Mutating an antibody Fv against a bacterial GST N-terminal domain-containing protein

The starting design was an antibody Fv modeled against a bacterial GST N-terminal domain-containing protein, sitting mostly on its loops.

Target: MLDLYILETCPYSIKVMNYFDEHNISYNKKDITKTENLEKLIKLGGERQVPFLHDTDDDTSMYESDDIIEYVKNKK

Starting design: VH: EVQLVESGAEVKKPGSSVKVSCKASGYTFKNYSIHWVRQAPGQGLEWMGGIVLLFGKTYYAQKFQGRVTITADESTSTAYMELSSLRSEDTAVYYCAREDPKRFGYFDVWGQGTTVTVSS VL: QSALTQPASVSGSLGQSVTISCTGTSSDVLFFNFVSWYQQHPGKAPNLMIYETKRASGVSNRFSGSKSGNTASLTISGLQAEDEADYYCSSPADPYTQVFGGGTKLTVL

Structure prediction before any mutation:
């Protein structure tokens, strides 16, 4: 399961969400304006930075929009 | 070294416009936002607006909507703020500051400030 | 516009501690669980001191940030003469926008 931590107005978050939507990739959108999501982002990744991906299937996590897109592309 | 260097001081008449430049160095210009903050003599800091360079999206404080225009030139790594219809109340120091749009909410690097004096 | 309220001035003696408060007029000051603090010496640009209760790079551990409810605090321990400056809190009202508090002048006695 892909958990994508985002901010709706962040251009890098938008880039990833657009890629996921265009390629019909299922994901859970985790908006960091909600405290629970912000706290979990920092716990998982160590920094308040978006976008951030957490793949709960294998506990893979990463920052950086281009790396996130490449990870999902290769997972297929 | 990350730096923001602003243009020199300006003296303007009421009703004119001023355009302040902010030249960035030491980082990838397009990856950061540039914001403008002014400070009138003896007063506090006042946010005017900013530009998210990656998408060219601009944001303005309601007070300045319609009078301020924020632009950037990626080829010269320079942001600009133009304030029109100047009044004496616009006499202030104008700062540029950068923000990482991935970590929004604070300004980690500031320009030295540009003094704009509006007098008749 | 200041939706963030700071005291106009605070004072403390050398070696003591002082706390500067920053209170929102609504929950908006704590939007994204975030307040930043800037120090400004006369005639100089502001410097980032604290973001989200963390110290900016190179900032002395005498400076600390905290929040409780809709109030953020900057605490300066072991006051030194060079701490005499103006201090501003700031918070995003919406993403990629900013609101500054009115500023607090710290006097070191």
């Amino acid at each position: 399961m892909l958990d994508l931590y985002i901010l709706e107005t962040c251009p890098y978050s938008i880039k990833v969400m657009n890629y996921f939507d265009e390629h019909n990739i299922s994901y859970n959108k985790k908006d960091i304006t909600k405290t629970e999501n912000l706290e979990k982002l920092i716990k998982l990744g160590g920094e308040r930075q978006v976008p951030f991906l957490h793949d709960t299937d294998d506990d893979t996590s990463m920052y950086e929009s281009d790396d996130i897109i490449e990870y999902v592309k290769n997972k297929k | 070294e990350v730096q923001l260097v602003e243009s020199g001081a300006e003296v303007k008449k009421p009703g004119s416009s001023v355009k302040v430049s902010c030249k960035a160095s030491g980082y990838t210009f397009k990856n950061y936002s540039i914001h403008w903050v002014r400070q009138a003599p003896g007063q506090g800091l006042e946010w005017m607006g900013g530009i998210v360079l990656l998408f060219g999206k601009t944001y303005y404080a309601q007070k300045f909507q319609g009078r301020v225009t924020i632009t950037a030139d990626e080829s010269t790594s320079t942001a600009y703020m133009e304030l029109s219809s100047l009044r004496s109340e616009d006499t202030a120091v104008y700062y540029c500051a950068r923000e990482d749009p991935k970590r929004f909410g604070y300004f980690d690097v500031w320009g030295q400030g540009t003094t704009v004096t509006v007098s008749s | 516009q200041s939706a963030l309220t700071q005291p106009a001035s605070v004072s403390g003696s050398l070696g003591q501690s002082v706390t500067i408060s920053c209170t929102g007029t609504s929950s908006d000051v704590l939007f994204f669980n975030f307040v930043s603090w800037y120090q400004q010496h006369p005639g100089k640009a502001p410097n980032l001191m604290i973001y989200e209760t963390k110290r900016a790079s190179g900032v002395s551990n005498r400076f600390s940030g905290s929040k409780s409810g809709n109030t953020a605090s900057l605490t300066i321990s072991g006051l030194q003469a060079e701490d005499e400056a103006d201090y501003y809190c700031s918070s995003p009202a919406d993403p990629y926008t900013q609101v500054f508090g009115g500023g607090t002048k710290l006097t070191v006695l």

Numbering is sequential along each chain, and residues without a VH or VL label are the target's. VH CDR2 covered Pro11, Tyr12 and Ile14, while VH CDR3 reached Leu7, Pro11, Tyr12 and the Glu47–Val50 loop. VL contacted the Leu7–Cys10 loop, Thr33, Thr35 and Arg48.

The structures and binding effects were all computed, and none was tested experimentally. "The template" means the best design at each point.

1. Modeling suggested that, with VL Phe32Tyr, Phe34Thr and Lys54Arg, the binder roughly retained its affinity, so the start remained the template. The two phenylalanines had rested against Thr33 and Arg48, respectively. The variant could not be placed reliably, leaving its tolerance of these mutations unexplained.

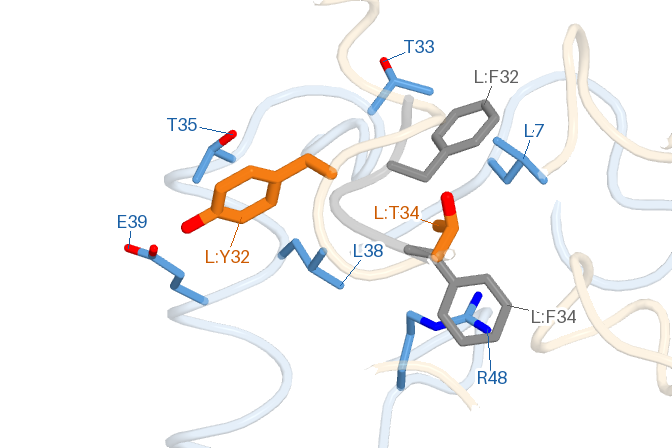
VL Phe32Tyr and Phe34Thr overlaid on the earlier pose near Thr33 and Arg48, with old side chains gray, new ones orange and target residues blue. Each close-up shows one of several predicted models, with close polar atoms joined by dashes; the text follows the consensus of the predictions, so the two can differ.

2. VH Pro101Val with VL Leu30Glu and Pro95Gln was computed as positive for binding and became the template. VH Val101 kept the packing against Pro11 and Tyr12. VL Glu30, unlike the leucine, lay against Lys34 and hydrogen-bonded to Thr35. VL Gln95 traded Leu7 for packing on Glu8 and a hydrogen bond to target Asp31. The new polar contacts plausibly helped, though no mutation was tested alone.

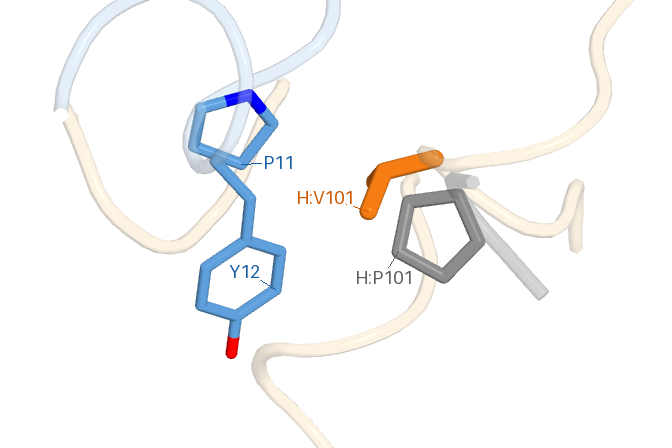
VH Pro101Val beside Pro11 and Tyr12.

3. Following VH Lys102Arg and VL Gln95Glu, the binder was predicted to bind about as strongly as before, and the template stood. VH Arg102 kept the Tyr12, Gln49 and Val50 contacts but lost lysine's salt bridge to Glu64. VL Glu95 replaced the hydrogen bond to target Asp31 with a presumably unfavorable meeting of negative charges.

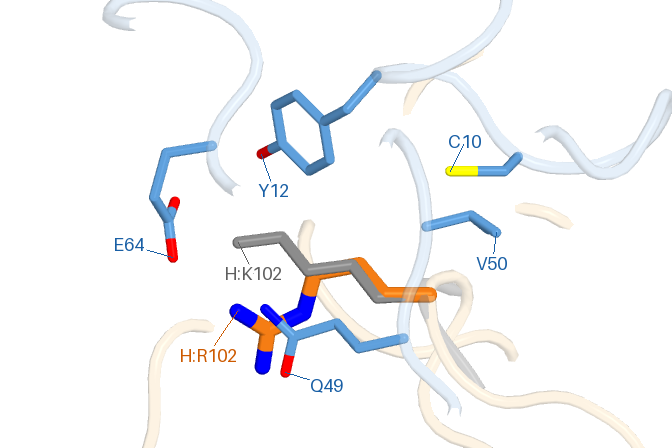
VH Lys102Arg among Tyr12, Gln49, Val50 and Glu64.

4. With VH Arg103Thr and VL Asn33Pro, modeling suggested a large loss of affinity, and both were dropped. The arginine had made a salt bridge to Glu47 and hydrogen bonds to Arg48 and Gln49, and the asparagine had hydrogen-bonded to Thr35. No dependable pose emerged, but threonine probably lacked the reach, and proline cannot donate a hydrogen bond.

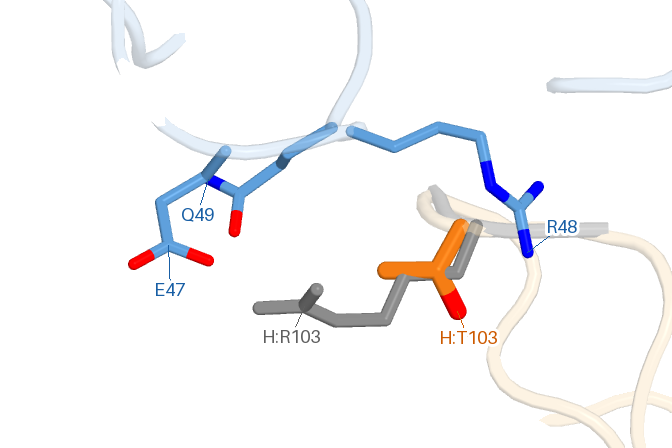
VH Arg103Thr near Glu47, Arg48 and Gln49.

5. VH Leu54Met and Tyr106Trp with VL Phe34Tyr came out strongly negative for computed binding and were discarded. VH Leu54 had covered Pro11 and Tyr12, VH Tyr106 had grazed Arg48, and VL Phe34 had nestled among Thr33, Leu38 and Arg48. Larger rings may have crowded Arg48, but the variant's placement was too uncertain to tell.

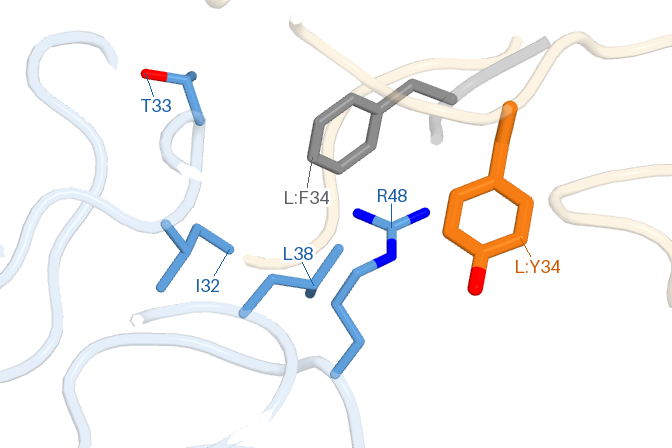
VL Phe34Tyr overlaid on the earlier pose near Thr33, Leu38 and Arg48.

6. Following VH Lys57Thr and Lys102Arg, predicted binding was stronger, and both were kept. Neither residue at VH 57 made steady contact. VH Arg102 again gave up Glu64 while preserving the packing and the backbone hydrogen bond to Val50, so the contacts did not explain the gain. If arginine helped, VL Glu95 may have masked that in design 3.

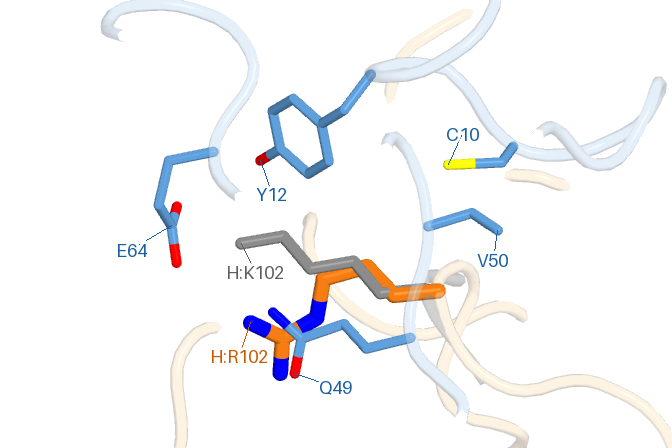
VH Lys102Arg with Tyr12, Gln49, Val50 and Glu64.

7. Modeling suggested that, upon VH Asn31Asp and Leu54Ile plus VL Val29Ser, the binder gained affinity, making this the template. VH Asp31 kept the hydrogen bond to Tyr12, possibly as a better acceptor. VH Ile54 reached both Pro11 and Tyr12, where leucine had by then touched only Pro11. VL 29 stayed off the interface, and VH Arg102 lost its Gln49 packing.

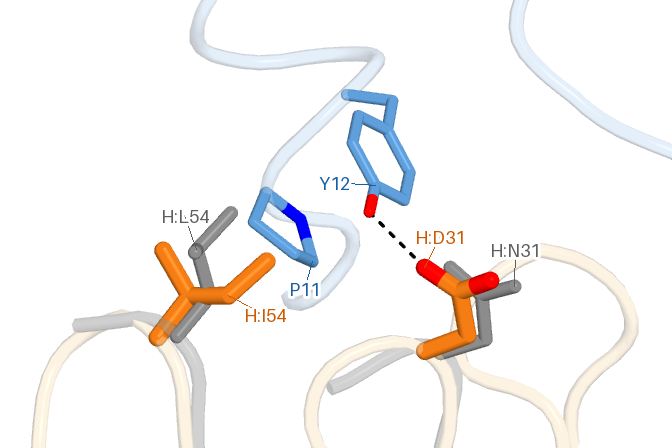
VH Leu54Ile and Asn31Asp beside Pro11 and Tyr12.

8. VH Phe55Asn and Arg102Lys with VL Tyr96Phe were computed as negative for binding and were not kept. VH Phe55 had covered Pro11 and Ile14, whereas asparagine only grazed Pro11. VH Lys102 regained Gln49 and Glu64, and VL Phe96 still met Thr9, so lost hydrophobic packing seemed the likeliest cause.

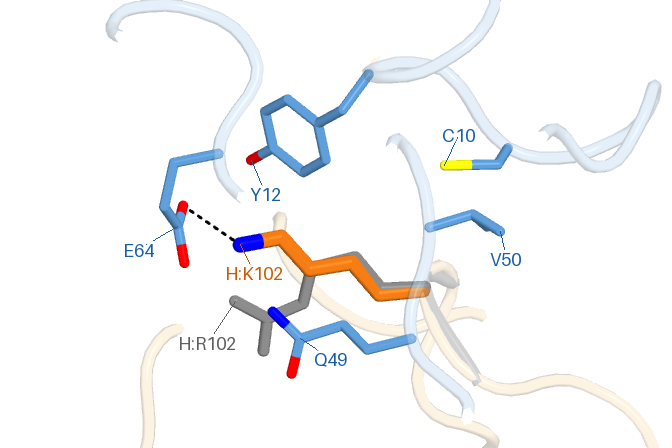
VH Arg102Lys among Tyr12, Gln49, Val50 and Glu64.

9. Following VL Ser29Asp and Glu30Gly, expected binding was about as strong as before, leaving the template unchanged. Glycine gave up the Lys34 packing and the hydrogen bond to Thr35's backbone, and aspartate merely brushed Thr33–Thr35. The glutamate's contacts therefore looked dispensable.

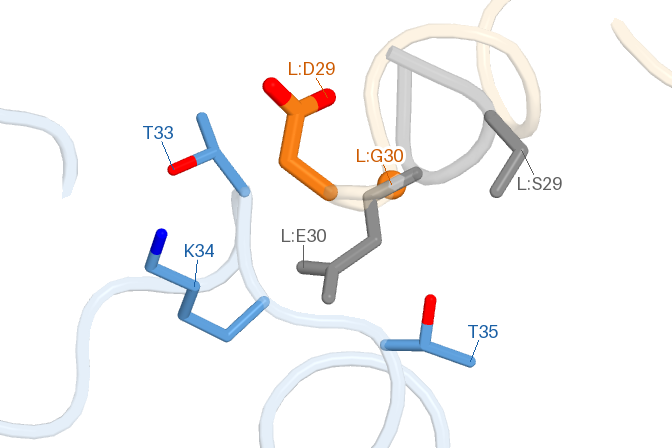
VL Glu30Gly and Ser29Asp near Thr33, Lys34 and Thr35.

10. With VH Phe55Ile and Arg102Lys plus VL Glu30Gly, modeling suggested lost affinity, and the template stayed. Lysine again restored the Glu64 salt bridge, and glycine again shed Lys34. Isoleucine, although hydrophobic, scarcely reached Pro11 and Ile14, suggesting that this patch needed the ring's size.

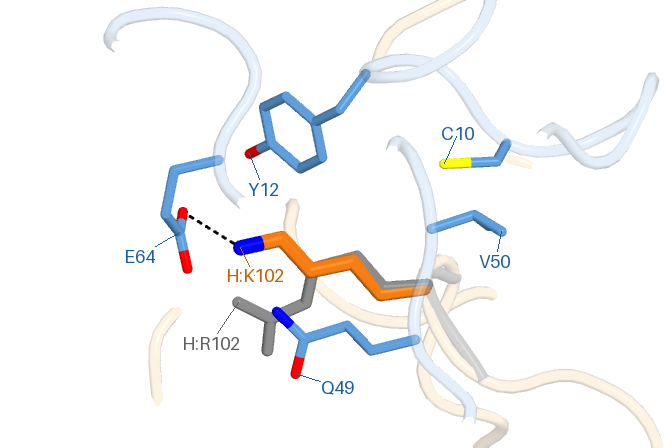
VH Arg102Lys with Tyr12, Gln49, Val50 and Glu64.

11. VH Phe55Asp with VL Gln95Asp was negative for computed binding and was set aside. VH Asp55 lost most of the ring's packing, VL Asp95 let go of Glu8 and target Asp31, and VH Phe104 lost Thr33. Carboxylates probably suited neither the hydrophobic patch nor the acidic one.

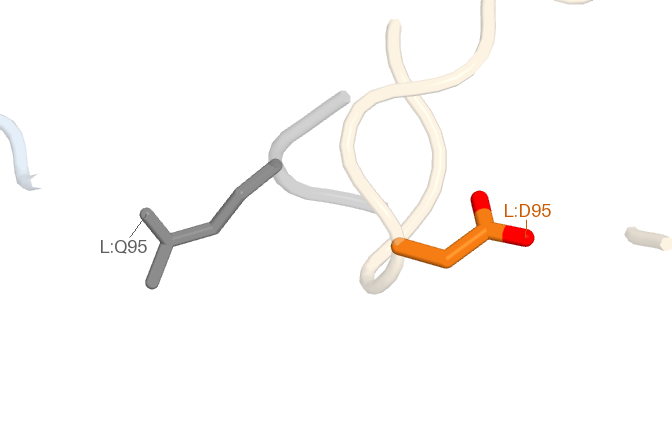
VL Gln95Asp, with the old binder overlaid on the new pose and no target residue near enough to draw.

12. Following VH Lys30Arg, Val52Ile and Leu53Thr, the binder was predicted to bind more strongly, and all three were carried forward. The larger VH Ile52 added Thr9 to its Pro11 contact, a possible source of the gain, although VH Ile54 lost Tyr12. VH 30 still only skimmed Tyr12, and VH 53 made no lasting contact.

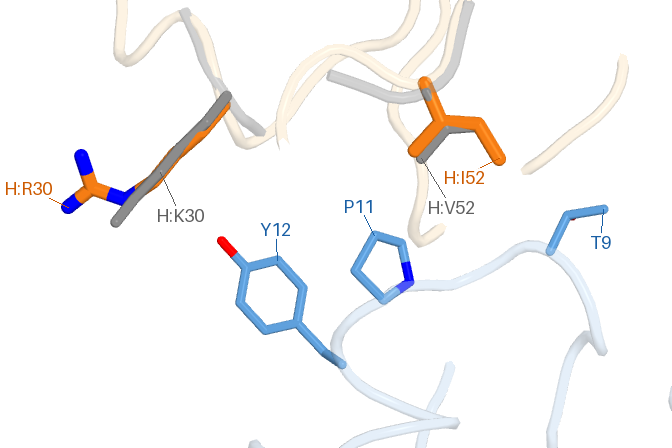
VH Val52Ile and Lys30Arg near Thr9, Pro11 and Tyr12.

13. Modeling suggested that, upon VH Phe104Ile with VL Tyr96Lys and Gln98Arg, affinity rose, giving a new template. VH Ile104 kept Leu7 and the backbone hydrogen bond to Arg48 but released Thr33. VL Gln95 picked up Thr33 and a hydrogen bond to Glu8's backbone. VL Lys96 largely left Thr9, and VL Arg98 made no steady contact, so the benefit may have been indirect.

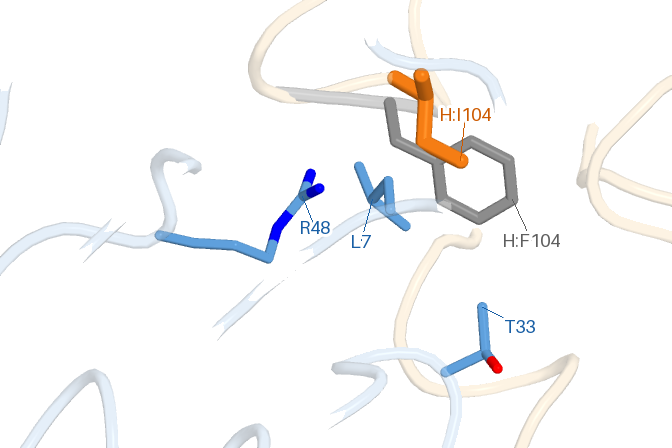
VH Phe104Ile among Leu7, Thr33 and Arg48.

14. VH Ile104Pro with VL Gln95Asp was computed as strongly negative for binding and was rejected. Proline kept isoleucine's contacts, but neighboring VH Arg103 lost its backbone hydrogen bond to Arg48. VL Asp95 exchanged Glu8, Thr33 and target Asp31 for Thr9 alone. These losses apparently outweighed gains elsewhere, including a salt bridge from VL Lys54 to Glu47.

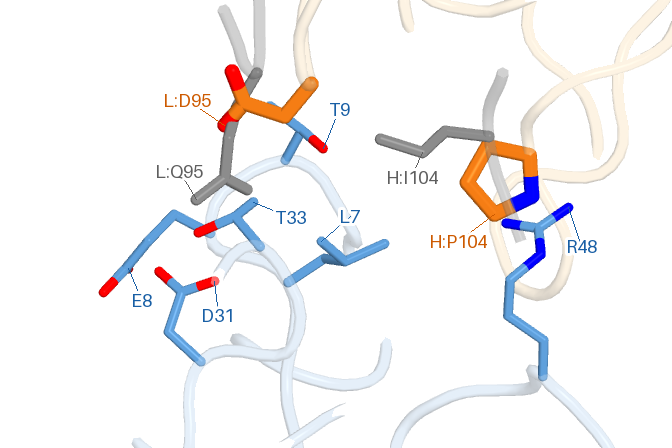
VL Gln95Asp and VH Ile104Pro near target Leu7, Glu8, Thr9, Asp31 and Arg48.

15. Following VH Arg103Lys with VL Glu30Ser and Asn33Asp, predicted binding was about as strong as before, and the template held. VH Lys103 kept its Arg48 bond and Gln49 packing but lost the Gln49 hydrogen bond and the salt bridge to Glu47, which paired with VL Lys54 instead. VL Asp33 lost Thr35, while VL Ser30 left Lys34 and hydrogen-bonded to the Ile32 and Thr33 backbone, perhaps compensating.

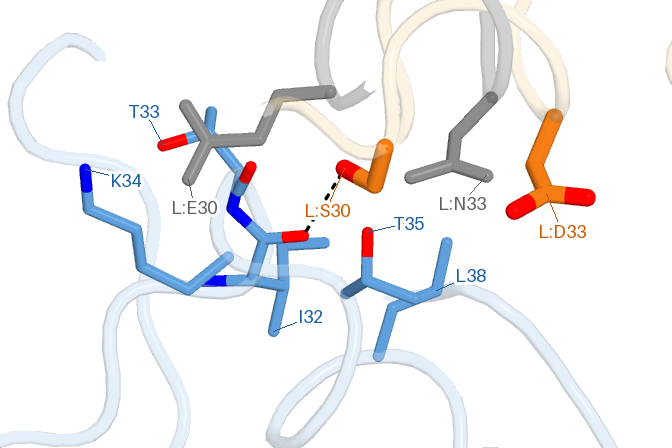
VL Glu30Ser and Asn33Asp beside Ile32–Thr35 and Leu38.

Design 13 was the best overall, combining the mutations of designs 2, 6, 7, 12 and 13. Its interface was confidently modeled, and its predicted binding was far better than the start's.

Final design: VH: EVQLVESGAEVKKPGSSVKVSCKASGYTFRDYSIHWVRQAPGQGLEWMGGIITIFGTTYYAQKFQGRVTITADESTSTAYMELSSLRSEDTAVYYCAREDVRRIGYFDVWGQGTTVTVSS VL: QSALTQPASVSGSLGQSVTISCTGTSSDSEFFNFVSWYQQHPGKAPNLMIYETKRASGVSNRFSGSKSGNTASLTISGLQAEDEADYYCSSPADQKTRVFGGGTKLTVL

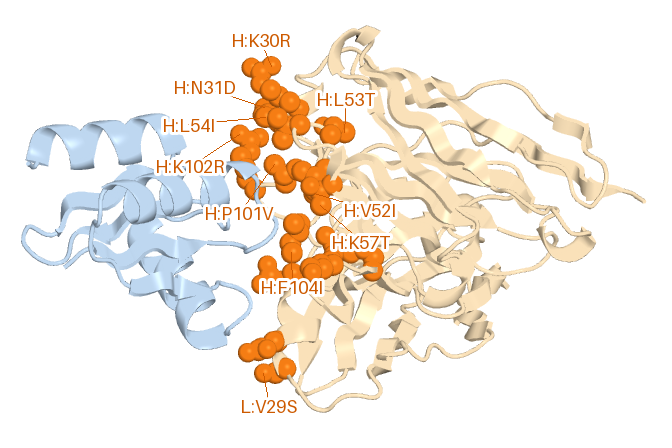
The final complex, with the target pale blue, the binder pale orange and mutated side chains as orange spheres.

For this target, the predictions favored hydrophobic cover over Pro11, Tyr12 and Ile14 from VH Ile52, Ile54, Phe55 and Val101, with an acceptor for Tyr12 at VH 31. Along Glu47–Val50, they favored long basic side chains at VH 102 and 103, backbone hydrogen bonds from VH CDR3, and VL Phe34 and Glu52 against Arg48. Hydrophobic VH Ile104 suited Leu7, and neutral, polar VL Gln95 suited target Glu8 and Asp31.

They disfavored removing the VH Phe55 ring, aspartate at VL 95, threonine at VH 103 with proline at VL 33, proline at VH 104, and larger rings around Arg48. Each came with other mutations, so individual blame remained an inference.